# Editing an antibody Fv against a Eubacteriales metallopeptidase family protein

The antibody covered a mixed surface on its target, a metallopeptidase family protein from Eubacteriales. The site ran along an acidic helix near the N terminus, through a short helical turn and a glycine-containing loop, and onto a strand bearing hydrophobic side chains. All structures and binding outcomes described here were predicted by computation, and none was measured.

Target sequence: MSELNFPSVEVIENILSEIIDEIPEPFFEGLNGGIILVESPKPHPQSQAQLPLYIMGEYVSNALGKQIKIYYGSFKKVHPDASLESLKALLKHTLIHEFTHHLEYRAGLRDLEIQDAKDLQHYKSKLKG

Starting Fv: VH: EVQLLESGGGLVQPGGSLRLSCAASGFTFSESALSWVRQAPGKGLEWVSAISADDDTTYYADSVKGRFTISRDNSKNTLYLQMNSLRAEDTAVYYCAKMTGFNSYWGQGTLVTVSS VL: DIQMTQSPSSLSASVGDRVTITCRASQSIWNFLNWYQQKPGKAPKLLIYANINLQSGVPSRFSGSGSGTDFTLTISSLQPEDFATYYCQQRLRRGIYTFGQGTKVEIK

Here is the predicted structure of the unmutated complex.
Amino acid sequence: MSELNFPSVEVIENILSEIIDEIPEPFFEGLNGGIILVESPKPHPQSQAQLPLYIMGEYVSNALGKQIKIYYGSFKKVHPDASLESLKALLKHTLIHEFTHHLEYRAGLRDLEIQDAKDLQHYKSKLKG
Amino acid sequence: EVQLLESGGGLVQPGGSLRLSCAASGFTFSESALSWVRQAPGKGLEWVSAISADDDTTYYADSVKGRFTISRDNSKNTLYLQMNSLRAEDTAVYYCAKMTGFNSYWGQGTLVTVSS
Amino acid sequence: DIQMTQSPSSLSASVGDRVTITCRASQSIWNFLNWYQQKPGKAPKLLIYANINLQSGVPSRFSGSGSGTDFTLTISSLQPEDFATYYCQQRLRRGIYTFGQGTKVEIK
């Protein structure tokens, strides 16, 4: 349909950079691998040919560190016709979802710090607007 | 393909003025953050100035505040650096750069020499 | 402004050596740290972004580590093409991208 009109990797990088600038800096504690944009799509393990399912973002925690991946190719497959405004909202929603995993992981490792929980709720309320 | 080409460098006396230009292509110019970075001969990189992608907010290193002005003309896809009250320590190769959180793209630089 | 201090300012090393370069920020920059390589007469080249992520085409012998205020660039086995000057750069806040003073890696 319109995958040829989908914004380039560079345009999505610019959008992501803008979104990242809006995230409260303390949310990045422990995220030593940051946020990366992966060009390829990532099919969900439960994906079926007649109704493809894609992973839009992923929180990775392993021995090398902690990182959020955003899958450009998945956005291109799932939202080929989205406007730039819609893509910005979708990218922000996906990114906040992955940060929720990071903050929940930190809370478990750091004995459920009250301030982290408050920051997450505040941040979620700002992004629903 | 992203391309950045600086021009306007040259020899100028202390206290003088010079305007650098950076012709850009291969990206959406009006929606991109852009910077000037300089390098004095035999010295390290020094970030000088930037203009933001979303609202054209301008930023300056303390060493150039009040003397340099960054601007752009979206109709010409050109970034500018107006340099006033030039000093000997402003002598450097000036790079135009597009630095994102994921990539960087640089021109080849233009030499500014401030000497009496 | 956030100041970035690299150590050492220069070093001499042989092909095959393990090289480490440190970068210290004057305040926490979390993971907003890039590393650049610059060869004489050339524009800088991005090696590592967001602390640990190798840019496309950068050999796996390069790695980044650290967090907060203290960061390290490691070259596990120095190659002839790695003799260059290396810069760290902070990107904590939009628009302000200060560099360290550089570390020159020279052939012994």

Residues are numbered sequentially along each chain, and antibody residues are marked heavy or light. Each step made one edit to the incumbent, the best design up to that point, and was judged against it.

## Light CDR-L2 and the target loop

Step 1 made the edit light N51S, at an asparagine that hydrogen-bonded to the backbone of target N32. Predicted binding was weaker, and the starting design remained the incumbent. The variant could not be placed reliably on the target, but serine may have been too short to reach the same backbone group.

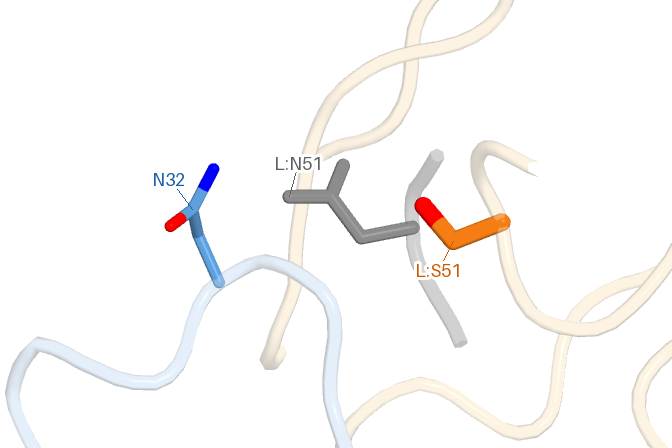
Light N51S is shown beside target N32, with the old side chain in gray, the new one in orange and the target in blue. Throughout, dashed lines are the polar contacts of just the one model drawn; only those that persist from model to model count as bonds in the text.

In step 2, light I52W replaced an isoleucine that rested against target G33. This variant was predicted to bind worse and was dropped. Its contacts were uncertain. Glycine lets a partner come close to the backbone, and such a close fit may have left little room for an indole ring.

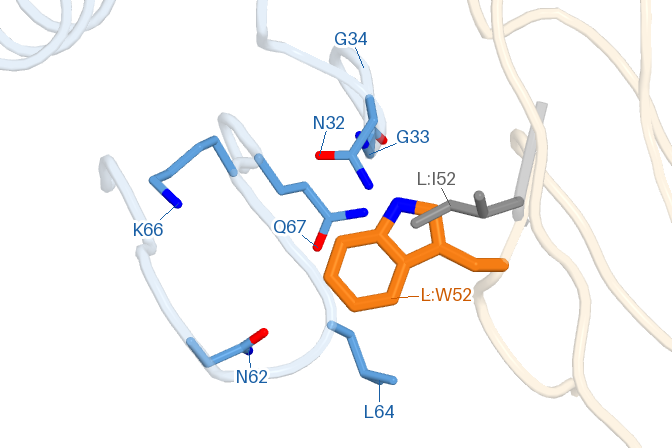
Light I52W is shown with target N32, G33, G34, L64 and Q67.

Step 3, light N53M, changed a residue that hydrogen-bonded to target Q67 and the backbone of target G33 while lying against target I36. Predicted binding was reduced, so the asparagine stayed. No dependable arrangement emerged for the complex. Methionine could plausibly have kept the hydrophobic contact, but it could not replace the amide's hydrogen bonds.

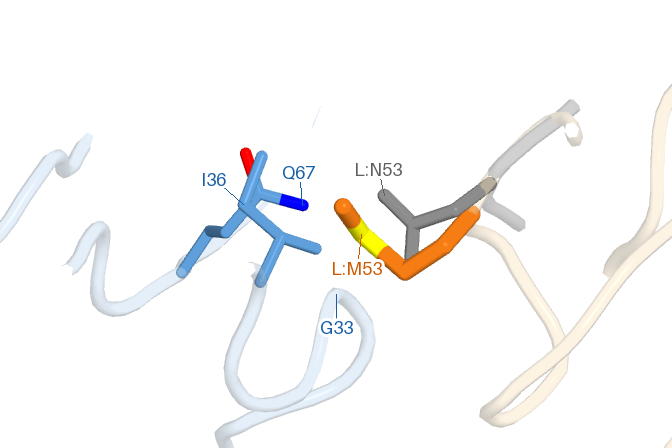
Light N53M is overlaid on the earlier design's pose, with target G33, I36 and Q67.

## Aromatic side chains around target I36

Step 4 introduced light Y49A at a framework tyrosine that leaned on target I36. The result was weaker predicted binding, and the edit was discarded. The variant's position on the target was unclear, although cutting the ring back to a methyl group probably left a gap.

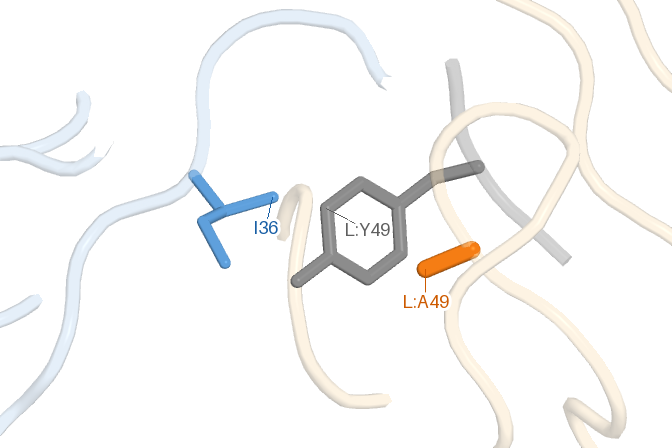
Light Y49A is shown next to target I36.

Heavy F102H, in step 5, altered a CDR-H3 phenylalanine that sat against target E13, L16 and I36. The histidine variant was predicted to bind worse and was not kept. It gave no trustworthy contacts, but a smaller, more polar ring was probably a poor match for the largely nonpolar patch between helix and strand.

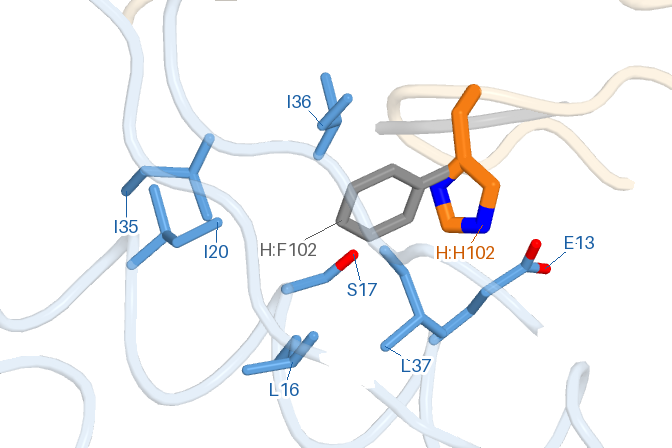
Heavy F102H is overlaid on the earlier design's pose, among target E13, L16, S17, I20 and I36.

Step 6 tested light Y49P, again replacing the tyrosine that contacted target I36. Predicted binding was reduced, and the incumbent stood. The binding geometry was unresolved. Like alanine, proline lacked the tyrosine's reach, and it may also have strained the framework just before CDR-L2.

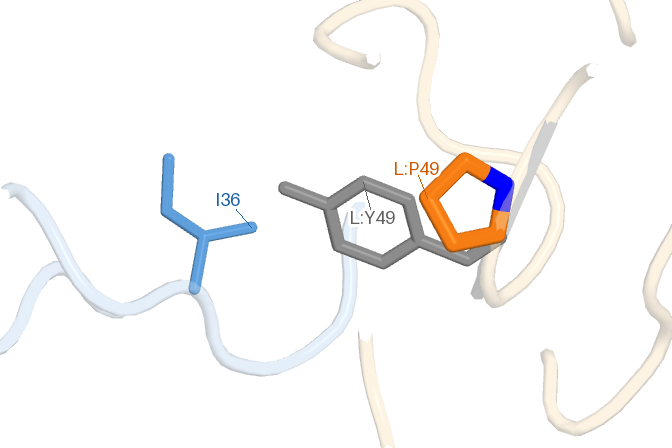
Light Y49P is overlaid on the earlier design's pose, beside target I36.

In step 7, heavy F102Y added a hydroxyl to the ring that met target E13, L16 and I36. Predicted binding was weaker, and phenylalanine was retained. This complex was also too uncertain to interpret. Taken with histidine, the result suggested that the site disfavored polar groups in or on the ring.

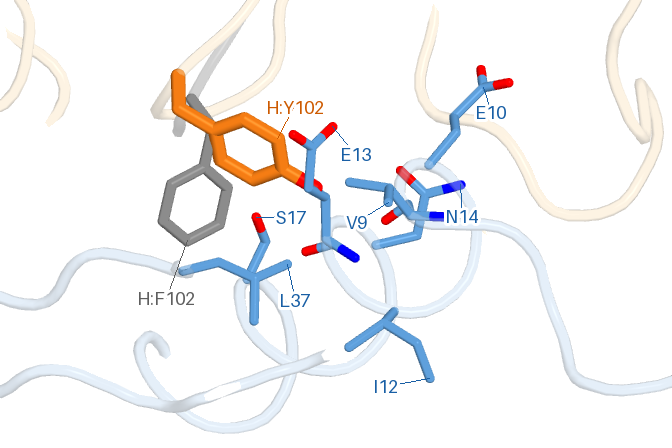
Heavy F102Y is overlaid on the earlier design's pose, with target E10, E13, N14, S17 and L37.

## Light CDR-L2 at the junction of loop and strand

Step 8 made light A50P, where the alanine only grazed target N32, G33 and G34. Predicted binding was far stronger, and the variant became the incumbent. Proline brushed the same residues as well as target I35 and I36. Such slight contacts did not explain so large a gain. Because proline restricts the backbone, it may have held CDR-L2 in a shape suited to the target.

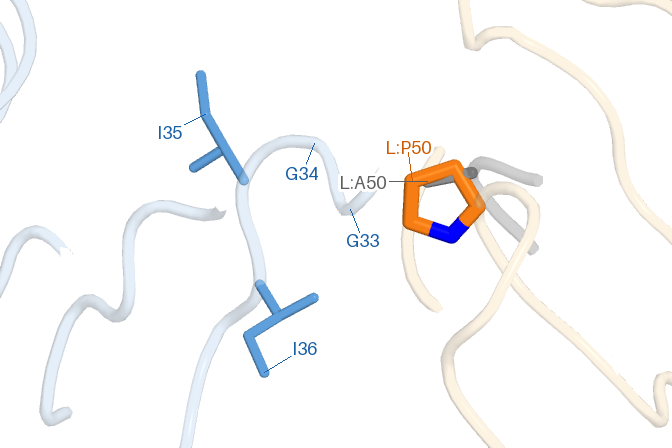
Light A50P is shown with target G33, G34, I35 and I36.

Step 9 applied light I52W to the proline-containing incumbent, in which the isoleucine still lay against target G33. The variant was predicted to bind far worse and was set aside. It had no well-defined placement. Losses in both backgrounds supported the inference that tryptophan was too bulky here.

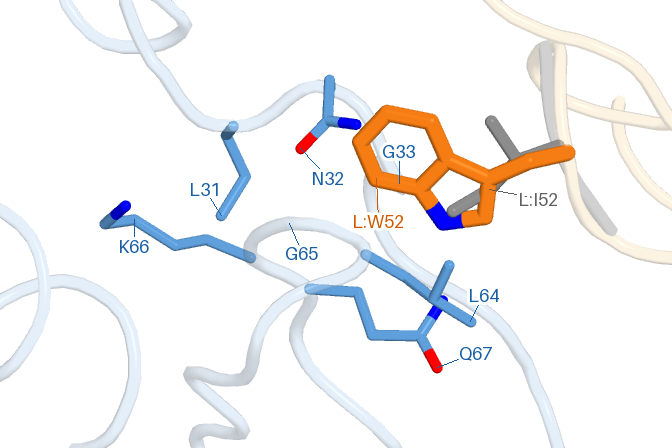
Light I52W is overlaid on the earlier design's pose, near target N32, G33, L64 and Q67.

## Heavy CDR-H3 and the acidic helix

In step 10, heavy T100N replaced a threonine that made only marginal contact with target E13 and S17. Predicted binding was greatly improved, and the edit was carried forward alongside light A50P. The asparagine hydrogen-bonded to target E13 and N14, and its backbone bonded to target S17. Nearby, heavy F102 gained contact with target S17 and lost it with target L37. The longer amide side chain, both a donor and an acceptor, probably reached polar partners that threonine could not.

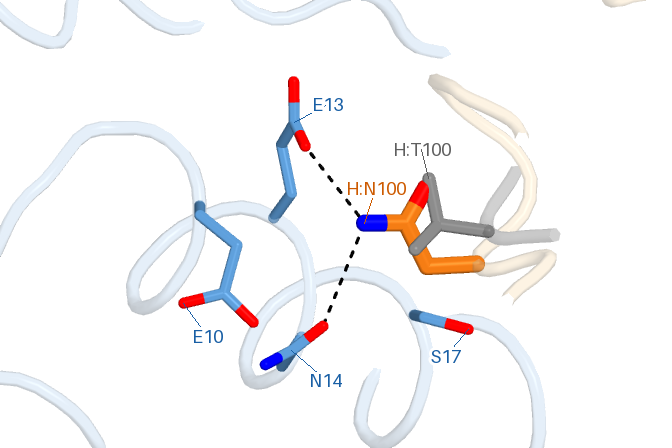
Heavy T100N is shown with target E10, E13, N14 and S17.

## Light CDR-L1 and the target loop

Step 11, light N31G, changed an asparagine that hydrogen-bonded to the backbone of target L31 and pressed against target N32. Predicted binding was far weaker, and the edit was rejected. Glycine kept only a faint contact with target N32. Light P50 settled against target G34, but heavy F27, S32 and K98 each lost an interaction with target E10. Removing one anchor may therefore have shifted the whole Fv.

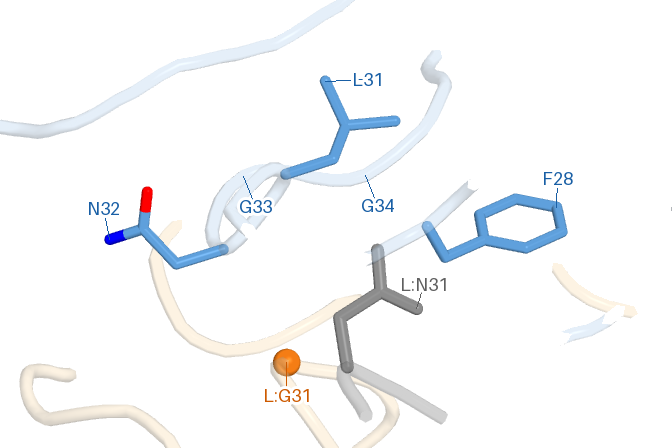
Light N31G is shown with target F28, L31, N32, G33 and G34.

Step 12 tried light N31F at the same asparagine, with its contacts to target L31 and N32. This design was predicted to bind worse, leaving the incumbent in place. The ring lay against target F28, L31, N32, G34 and I35, but the backbone hydrogen bond was gone. Light W30 and R94 gained contacts, whereas heavy S32 and K98 lost their bonds to target N14, and heavy F102 left target S17. Broader packing apparently did not compensate for the lost polar interactions.

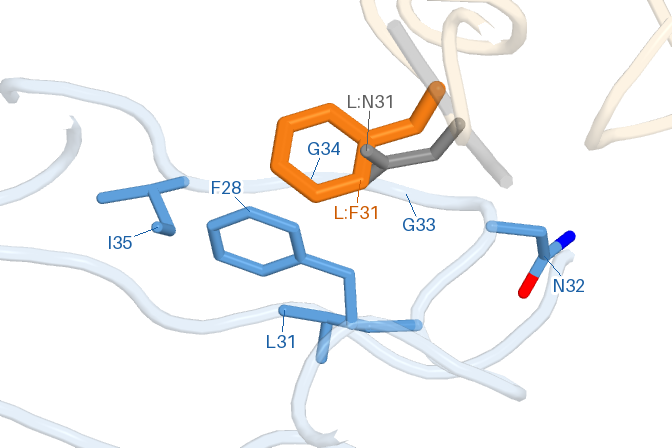
Light N31F is shown among target F28, L31, N32, G34 and I35.

## Heavy-chain loops along the helix

Heavy N103L, in step 13, replaced a CDR-H3 asparagine that hydrogen-bonded to target E13. Predicted binding was sharply reduced, and the variant was dropped. No reliable complex was obtained. Leucine resembles asparagine in size, but its side chain cannot donate a hydrogen bond, so it probably deprived the carboxylate of a partner.

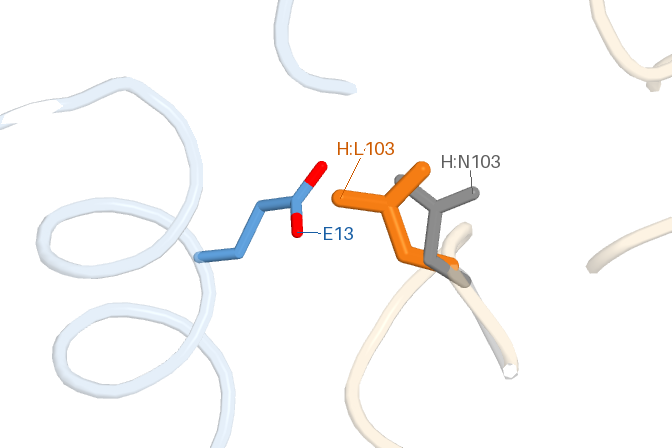
Heavy N103L is overlaid on the earlier design's pose, beside target E13.

Step 14 made heavy D54N in CDR-H2, where the aspartate lay close to the similarly charged target E18. Predicted binding was essentially unchanged, and the edit was not adopted. The asparagine hydrogen-bonded to target E18 and heavy F102 regained contact with target L37, but heavy K98 lost its bond to target N14. These changes may have offset one another.

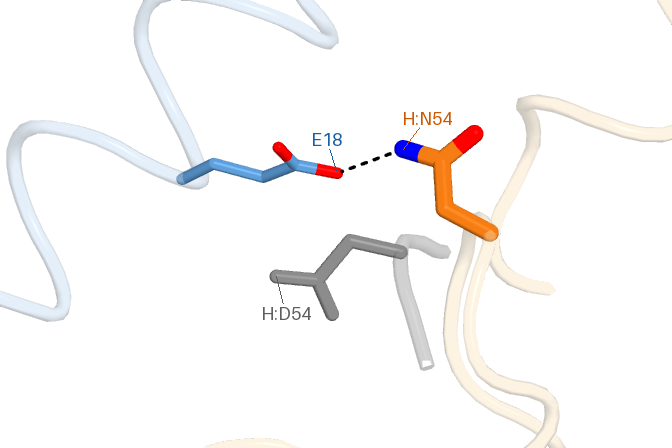
Heavy D54N is shown next to target E18.

In step 15, heavy E31L changed a CDR-H1 glutamate that skimmed target N14, L84 and K88. The variant was predicted to bind better and became the incumbent. The leucine's backbone hydrogen-bonded to target N14, and the backbone of heavy T28 gained a bond to target E10. Neither bond involved the new side chain, so the benefit was probably indirect. Removing a negative charge may have let the loop settle against the acidic helix.

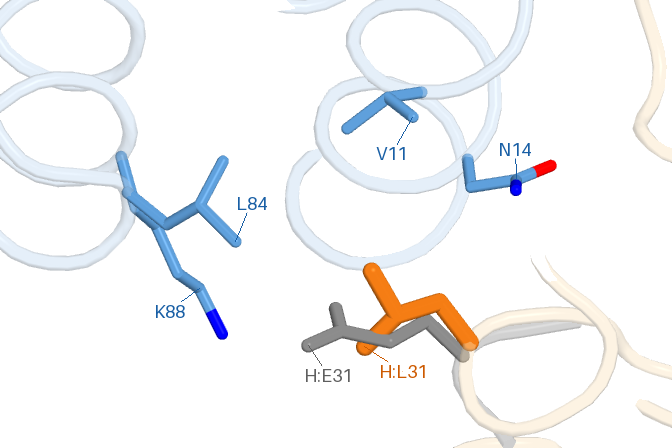
Heavy E31L is shown with target V11, N14, L84 and K88.

## The light framework beside the strand

Step 16 introduced light Y49W, at a tyrosine that by then only brushed target I36. Predicted binding was weaker, and tyrosine was kept. Tryptophan made glancing contact with target I35 and I36. The backbone of heavy G101 gained a hydrogen bond to target S17, but heavy N100 lost its bonds to target E13 and S17, and heavy S32 lost its bond to target N14. The larger ring may have displaced the heavy-chain loops. Together with alanine and proline, this suggested a space best filled by a tyrosine-sized residue.

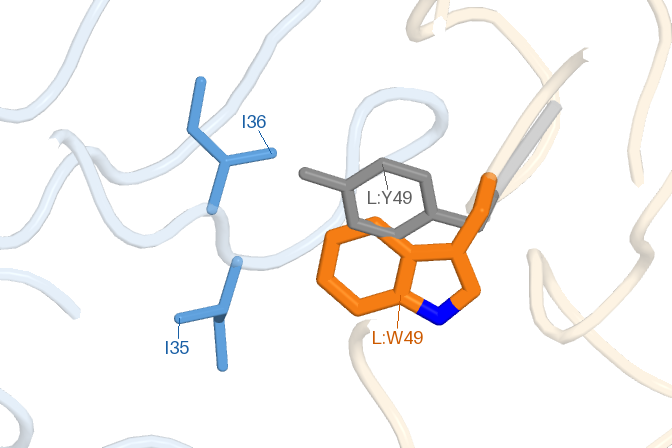
Light Y49W is shown beside target I35 and I36.

## The interface as a whole

The best design combined light A50P, heavy T100N and heavy E31L, and it was predicted to bind far better than the starting Fv.

Final Fv: VH: EVQLLESGGGLVQPGGSLRLSCAASGFTFSLSALSWVRQAPGKGLEWVSAISADDDTTYYADSVKGRFTISRDNSKNTLYLQMNSLRAEDTAVYYCAKMNGFNSYWGQGTLVTVSS VL: DIQMTQSPSSLSASVGDRVTITCRASQSIWNFLNWYQQKPGKAPKLLIYPNINLQSGVPSRFSGSGSGTDFTLTISSLQPEDFATYYCQQRLRRGIYTFGQGTKVEIK

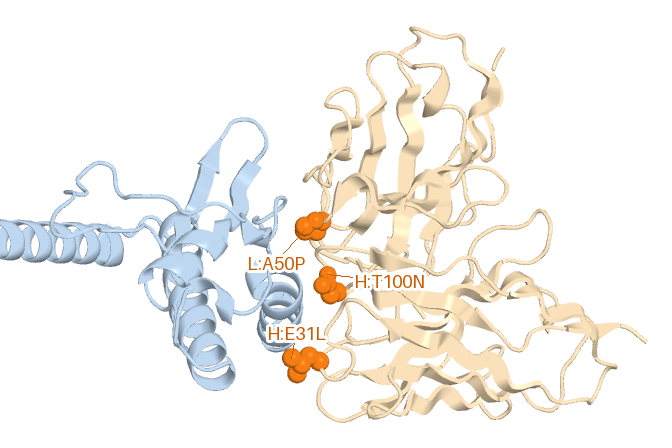
The whole final complex is shown with the target in pale blue, the antibody in pale orange and the side chains that differ from the start as orange spheres.

Along the target's acidic helix, the predictions favored hydrogen-bonding asparagines at heavy 100 and 103, and leucine over glutamate at heavy 31. Between helix and strand, they favored the nonpolar ring of heavy F102. At the target loop, they favored asparagines at light 31, 51 and 53 to bond with the backbone, supported by proline at light 50, isoleucine at light 52 and tyrosine at light 49.

The modelled interface also included salt bridges from heavy K98, light R93 and light R94 to target E10, E25 and D21, respectively, and aromatic packing by light W30 and F32 around target F28, although these positions were never edited. The changes to avoid, according to the predictions, were removing the hydrogen-bonding amides, making the heavy 102 ring more polar, putting tryptophan at light 52, and markedly shrinking or enlarging light 49.